# A Two-Helix Minibinder Against a STAS/SEC14 Domain

Our target was a STAS/SEC14 domain-containing protein from Pseudomonadota. The site was a patch of loops and strands bordered by helices, mixing charged and hydrophobic side chains.

Target sequence: MTIRLAHNKALELNLVEYSDVVTIDQLKAIAAYGARHPNFLKCDTLNLVTPDGDFSSIAFAELDGLFTRYAKLYARLDFQIYRRSAWLCLSPTAQSHVGYWLGERDLKGALSSAVRQFSTLTEACDWLLLAAADIAAIERRDGFAEIARFERASAPRALAT

We began with a 63-residue binder made of two helices.

Starting sequence: SKEKLRELKEFKKEVMELIQFLMKKVEETKDEEIKKELEEDIKRMKRIIERLEKKIKEEEAKQ

Co-folded model of the target and the binder:
Amino acid sequence: MTIRLAHNKALELNLVEYSDVVTIDQLKAIAAYGARHPNFLKCDTLNLVTPDGDFSSIAFAELDGLFTRYAKLYARLDFQIYRRSAWLCLSPTAQSHVGYWLGERDLKGALSSAVRQFSTLTEACDWLLLAAADIAAIERRDGFAEIARFERASAPRALAT
Amino acid sequence: SKEKLRELKEFKKEVMELIQFLMKKVEETKDEEIKKELEEDIKRMKRIIERLEKKIKEEEAKQ
């Protein structure tokens, strides 16, 4: 149904949750959000695809277009930052899209971040330089405040046309 | 592992180099708002160094 962005100030960490059916328009909205919000861009990110996450409405060619969109939007952000973007995909059906996105493309150049996928939260958190105690806080969402939400657009009702 | 420790140390080196680059940009920048943003970026990078140093110490203790 939605993509949720949350931020934990103490951890300096963004959490992006992908749940239910996700559309290409929602992914474009996140790209636009990052371009407008430098504070979001400057922090590390954990991207979590929940078990019900479903990217099947998105063609792989649309992910190629999304990469081009990121590269265009972020090219004018003339700053050097260091951040890491970890992916944790808990959805078996979404794995092929995550793998395709992270494949042979210059994500560091386009997104200004190192990007890596992990099979466990522990491994992802360790790579993000988080303490073992922080894993439980992340699991409980302790200290995370929602900063943005990107809902799937409702289809117009037939009678509304 | 030895590979993980090497990766952490290389990451620390990269962040230290970025800090030096940003400090140079602060000295060159005339715009006070841009200067403040760069200084906040440097502070964030220094906190990353602190976390890296903790991870390096933990990993060395496992060796």

Every structure and binding outcome here was predicted, with no affinity measurements behind it. At each step, a script made changes to the best design so far, which we'll call the reference.

## Around the target's Asp126 and Lys42

Step one paired K4Q with I48V. The binder's Lys4 had formed a salt bridge with target Asp126, while its Ile48 only brushed target Tyr82 and Leu129. Predicted affinity fell. Gln4 found no steady partner and Val48 still grazed Leu129, so the missing charge pair was a plausible cause.

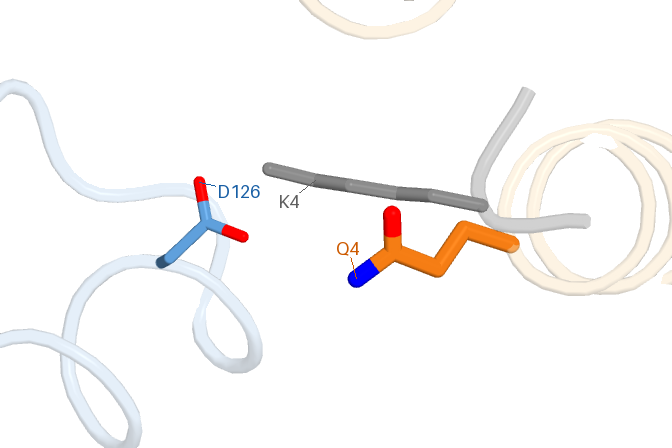
K4Q beside target Asp126, with the old side chain in gray, the new one in orange and the target in blue. Dashes in these pictures mark polar contacts in a single prediction; the text follows the consensus of the predictions, so the two can differ.

Step two tried K25E and L52Y. On the binder, Lys25 had lain at the edge of target Asp78, and Leu52 had rested against target Leu129. The result was a large predicted loss. No reliable bound arrangement emerged, so we could only suspect repulsion between acids, crowding by the tyrosine, or both.

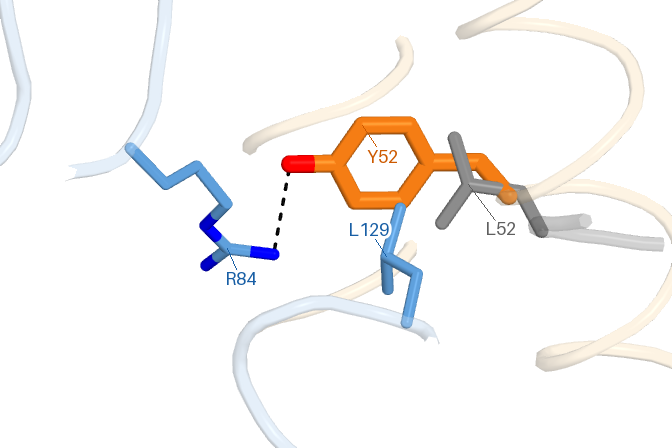
L52Y with target Arg84 and Leu129.

Next came E7Y and D41Y. The binder's Glu7 had just reached target Arg116, and its Asp41 had lain against target Lys42 in a salt bridge. Predicted affinity decreased sharply. Tyr7 hydrogen-bonded to target Arg84, and Tyr41 met target Phe79, Ile81 and the Tyr82 backbone. But the binder shifted, giving up contacts with target Gln80, Lys42 and Glu12. The rings apparently gained their contacts at the expense of the wider fit.

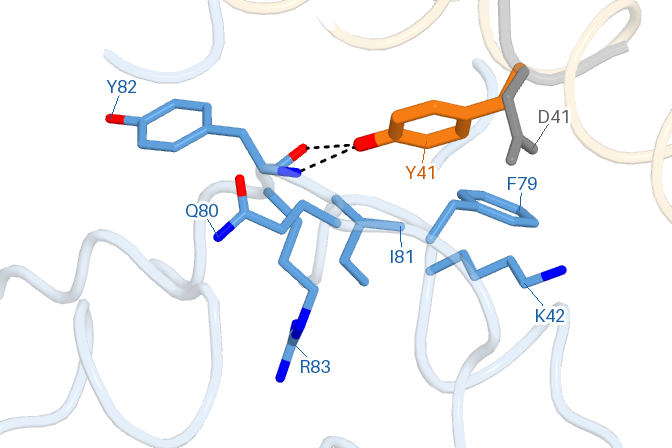
D41Y among target Lys42, Phe79, Ile81 and Tyr82.

## The surface around the target's Leu129

Step four introduced F11Y and K54R. The binder's Phe11 had nestled against target Tyr82, Arg84 and Leu129, whereas its Lys54 had no stable partner. This design was predicted to bind better. Tyr11 kept the same neighbors and Arg54 made no lasting contact, leaving the gain unexplained, although a hydroxyl might suit that partly polar surface. Both changes entered the reference.

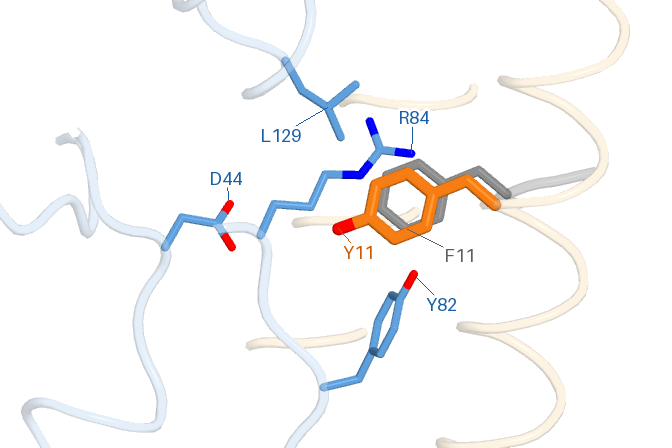
F11Y with target Asp44, Tyr82, Arg84 and Leu129.

Step five combined K4I and I48F, replacing the binder lysine that paired with target Asp126 and the isoleucine that skimmed target Leu129. Predicted affinity fell steeply. The binder's placement became uncertain; the lost charge or the bulky ring could have been responsible.

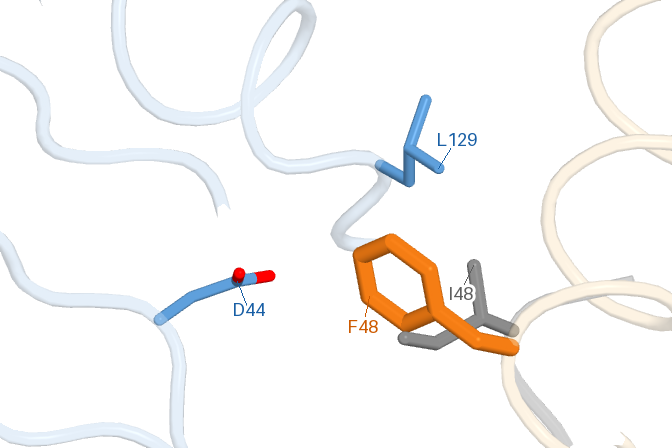
I48F near target Asp44 and Leu129.

Then we had R51S with L52Y. The binder's Arg51 had formed a salt bridge with target Glu12 and a hydrogen bond to the target's Leu11 backbone, and both old residues had leaned on target Leu129. The pair was predicted to be strongly deleterious. As in the earlier Tyr52 design, no trustworthy complex appeared. That cast suspicion on the tyrosine, though serine also lacked arginine's reach and charge.

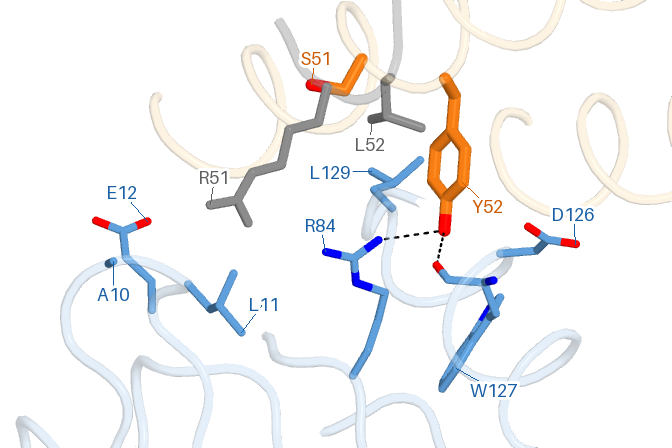
R51S and L52Y with target Leu11, Glu12, Arg84 and Leu129.

In step seven, the changes were E7F and E14A. In the reference, binder Glu7 paired with target Arg116, while binder Glu14 paired with target Lys108 and hydrogen-bonded to target Tyr82. We saw a large predicted loss. Phe7 settled against target Arg84, which also gained a hydrogen bond from binder Tyr11, but Ala14 held nothing and binder Arg51 let go of target Glu12. Ring packing seemed a poor substitute for acids facing basic residues.

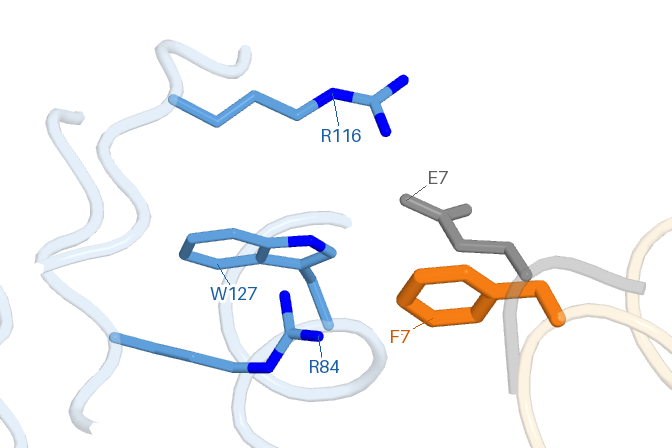
E7F with target Arg84, Arg116 and Trp127.

Step eight brought L8F and L52F. Both binder leucines had met target Leu129, Leu8 only faintly. The design was predicted to bind much worse. Phe8 made glancing contacts, and Phe52 spread across target Tyr82, Arg84 and Leu129, while binder Tyr11 lost its hold on Leu129. The added rings probably competed for space already in use.

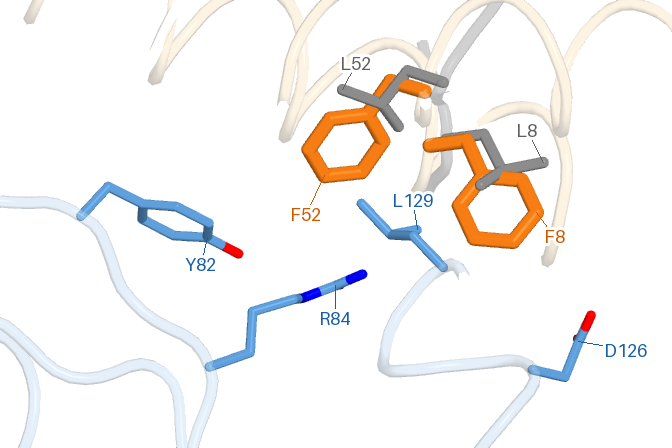
L8F and L52F with target Tyr82, Arg84, Asp126 and Leu129.

Step nine made R51I and K55H. Binder Arg51 had linked to target Glu12 and the Leu11 backbone, and binder Lys55 to target Asp126 and the Leu130 backbone; both had also lain along target Leu129. Predicted affinity dropped markedly. The replacements retained only the Leu129 packing, and a new salt bridge from binder Lys25 to target Asp78 did not compensate. The charged tips of these long side chains evidently mattered, in at least one of the positions.

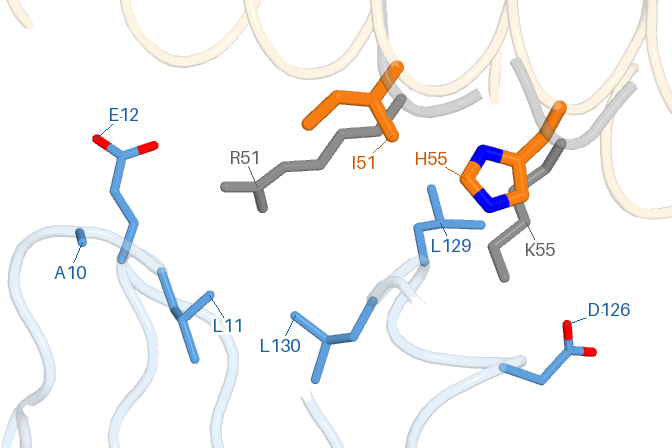
R51I and K55H with target Leu11, Glu12, Asp126, Leu129 and Leu130.

## Near the target's Asp44, Lys42 and Tyr82

Step ten joined K43G to I48K. The binder's Lys43 had made no sustained target contact, and its Ile48 had only grazed target Leu129. Predicted affinity rose. Gly43 stayed out of contact, but Lys48 formed a salt bridge with target Asp44 and a hydrogen bond to the target's Tyr82 backbone. Binder Glu14 also came to lie against Tyr82. Lysine probably reached polar partners that isoleucine, valine and phenylalanine could not satisfy, although its effect was never isolated. Both changes were carried forward.

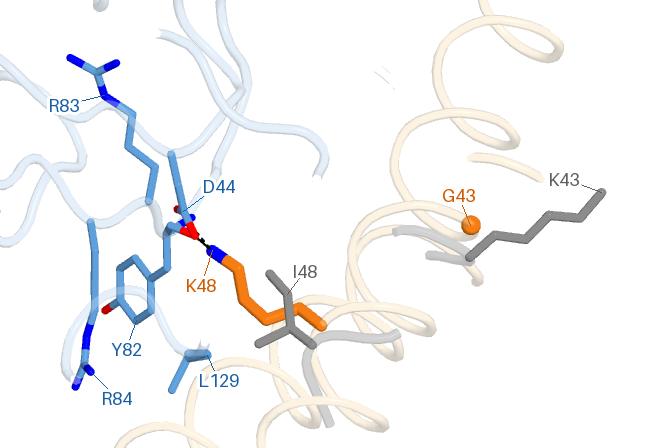
I48K and K43G with target Asp44, Tyr82, Arg84 and Leu129.

Step eleven tested D41V and R47Y. Each old binder residue had lain against an opposite charge in a salt bridge, Asp41 with target Lys42 and Arg47 with target Glu12. The predicted loss was large. Val41 touched target Lys42 and Ile81, Tyr47 hardly reached Glu12, and binder Arg51 lost its bridge to Glu12 too. This stretch appeared to need matching charges more than hydrophobic surface.

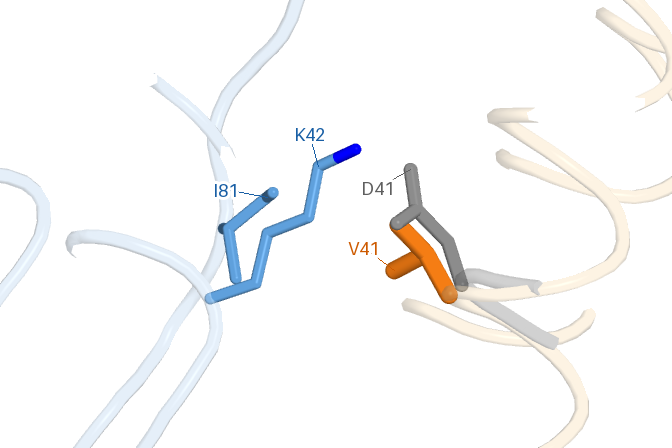
D41V with target Lys42 and Ile81.

E14M and R54Q followed. Binder Glu14 had rested on target Tyr82 and paired with target Lys108, while binder Arg54 had by now found the target's Leu129 backbone with a hydrogen bond. The combination was predicted to be neutral. Met14 preserved the Tyr82 packing and Gln54 had no regular partner, suggesting that the lost polar links were dispensable or offset. The reference stood.

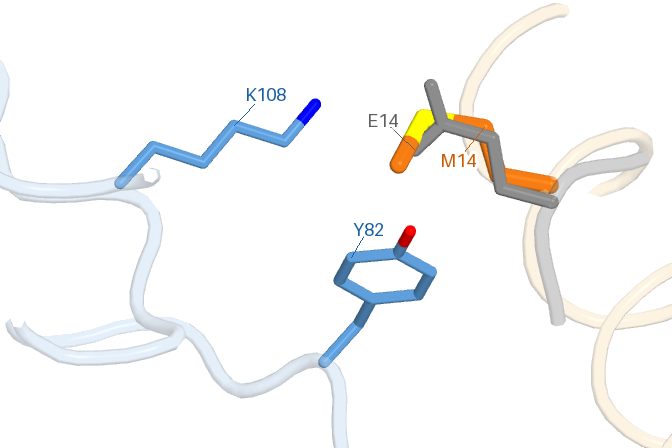
E14M with target Tyr82 and Lys108.

Step thirteen took L52F with K55R. Both old binder residues had rested on target Leu129, with Lys55 also holding target Asp126 and the Leu130 backbone. Predicted affinity decreased greatly. Arg55 preserved those interactions, and Phe52 extended to target Arg84. Yet binder Tyr11 again came off Leu129, and contacts with target Glu12 weakened. That recurring displacement pointed toward the bulk of Phe52.

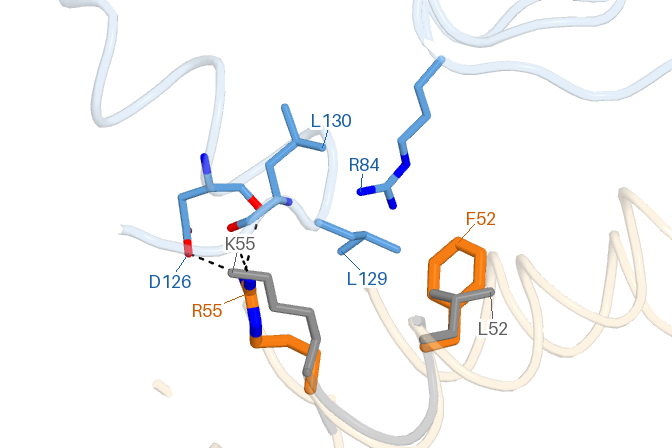
L52F and K55R with target Arg84, Asp126, Leu129 and Leu130.

## The rim of the interface and binder position 52

Step fourteen made V15T and E32R, at binder positions with no persistent target contact. Predicted affinity increased. Neither new residue engaged the target, but binder Lys25 paired with target Asp78, and binder Glu37 with target Lys42 and Arg76, while binder Glu14 stopped packing against target Tyr82. The effect was presumably indirect, perhaps a small adjustment of the helices. This design became the reference.

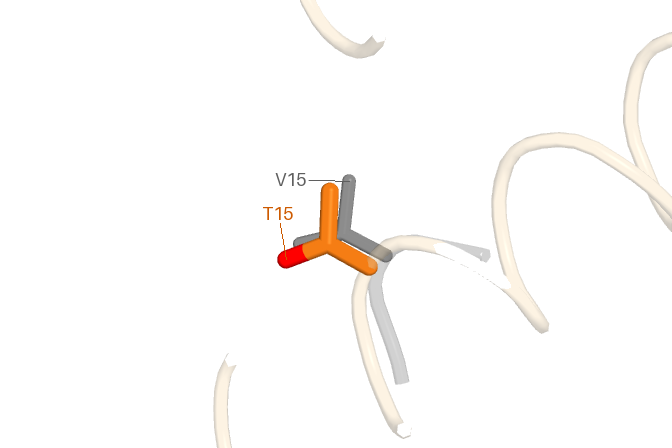
V15T, with no target residue close enough to be drawn.

Step fifteen applied R44N and L52T. Binder Arg44 had hydrogen-bonded to target Asn39 and lain against target Cys43, and binder Leu52 had covered target Leu129. The design was predicted to bind far worse. Asn44 met target Glu12 instead, Thr52 scarcely reached Leu129, and the bridges to target Asp78 and Arg76 disappeared. Shortening both side chains may have loosened the fit.

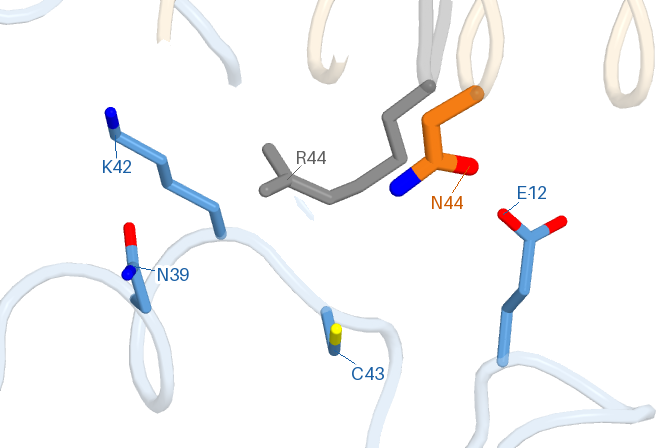
R44N with target Glu12, Asn39, Lys42 and Cys43.

Step sixteen combined K13G and L52S. The binder's Lys13 had no steady partner, and its Leu52 had sat against target Leu129. Predicted affinity fell. Gly13 remained out of contact and Ser52 only brushed Leu129. Binder Asp41 picked up target Ile81, but links to target Asp78, Arg76 and Asn39 were lost. Serine was probably too small and polar here, though glycine could also have weakened the helix.

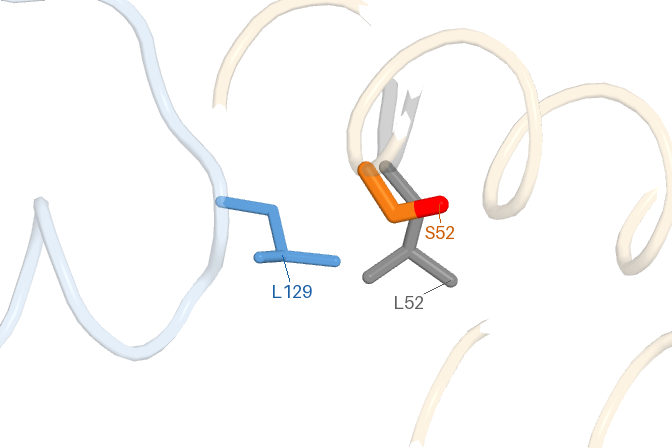
L52S beside target Leu129.

## The assembled interface

The best design came from step fourteen and carried F11Y, V15T, E32R, K43G, I48K and K54R. It was predicted to bind far better than the starting design, with a confidently modelled interface.

Final sequence: SKEKLRELKEYKKETMELIQFLMKKVEETKDREIKKELEEDIGRMKRKIERLERKIKEEEAKQ

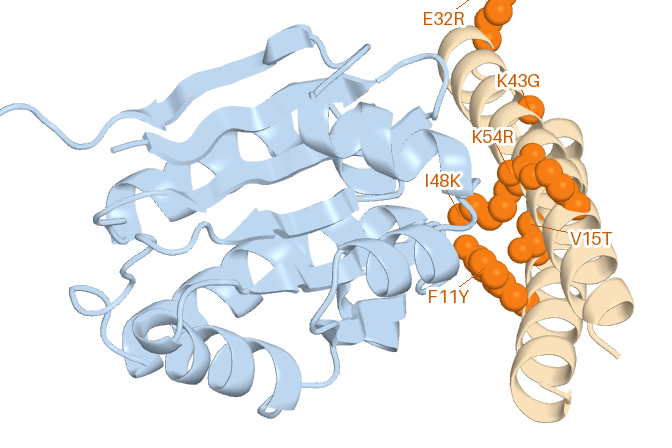
The final complex, with the target in pale blue, the binder in pale orange and the side chains that differ from the start as orange spheres.

So what did this target want? Since changes always came in pairs, single-position preferences remained inferences. The predictions favored modest hydrophobic packing, with binder Tyr11 on target Arg84 and Leu129, and binder Leu52 on Leu129 as well. Binder Leu18 and Phe21, never varied, covered target Gln80.

Around that packing, they favored complementary charges. Long basic binder residues reached target acids: Lys4 and Lys55 to Asp126, Arg47 and Arg51 to Glu12, Lys48 to Asp44, and Lys25 to Asp78. Binder acids answered target bases: Glu7 to Arg116, Asp41 to Lys42, and Glu37 to Lys42 and Arg76. Binder Arg44 added a hydrogen bond to target Asn39, while positions 14 and 54 seemed more tolerant.

The predictions argued against trading those charge pairs for hydrophobic contact, against new aromatic rings at binder positions 7, 8, 41, 47 or 48, and against replacing binder Leu52 with either a ring or a small polar side chain.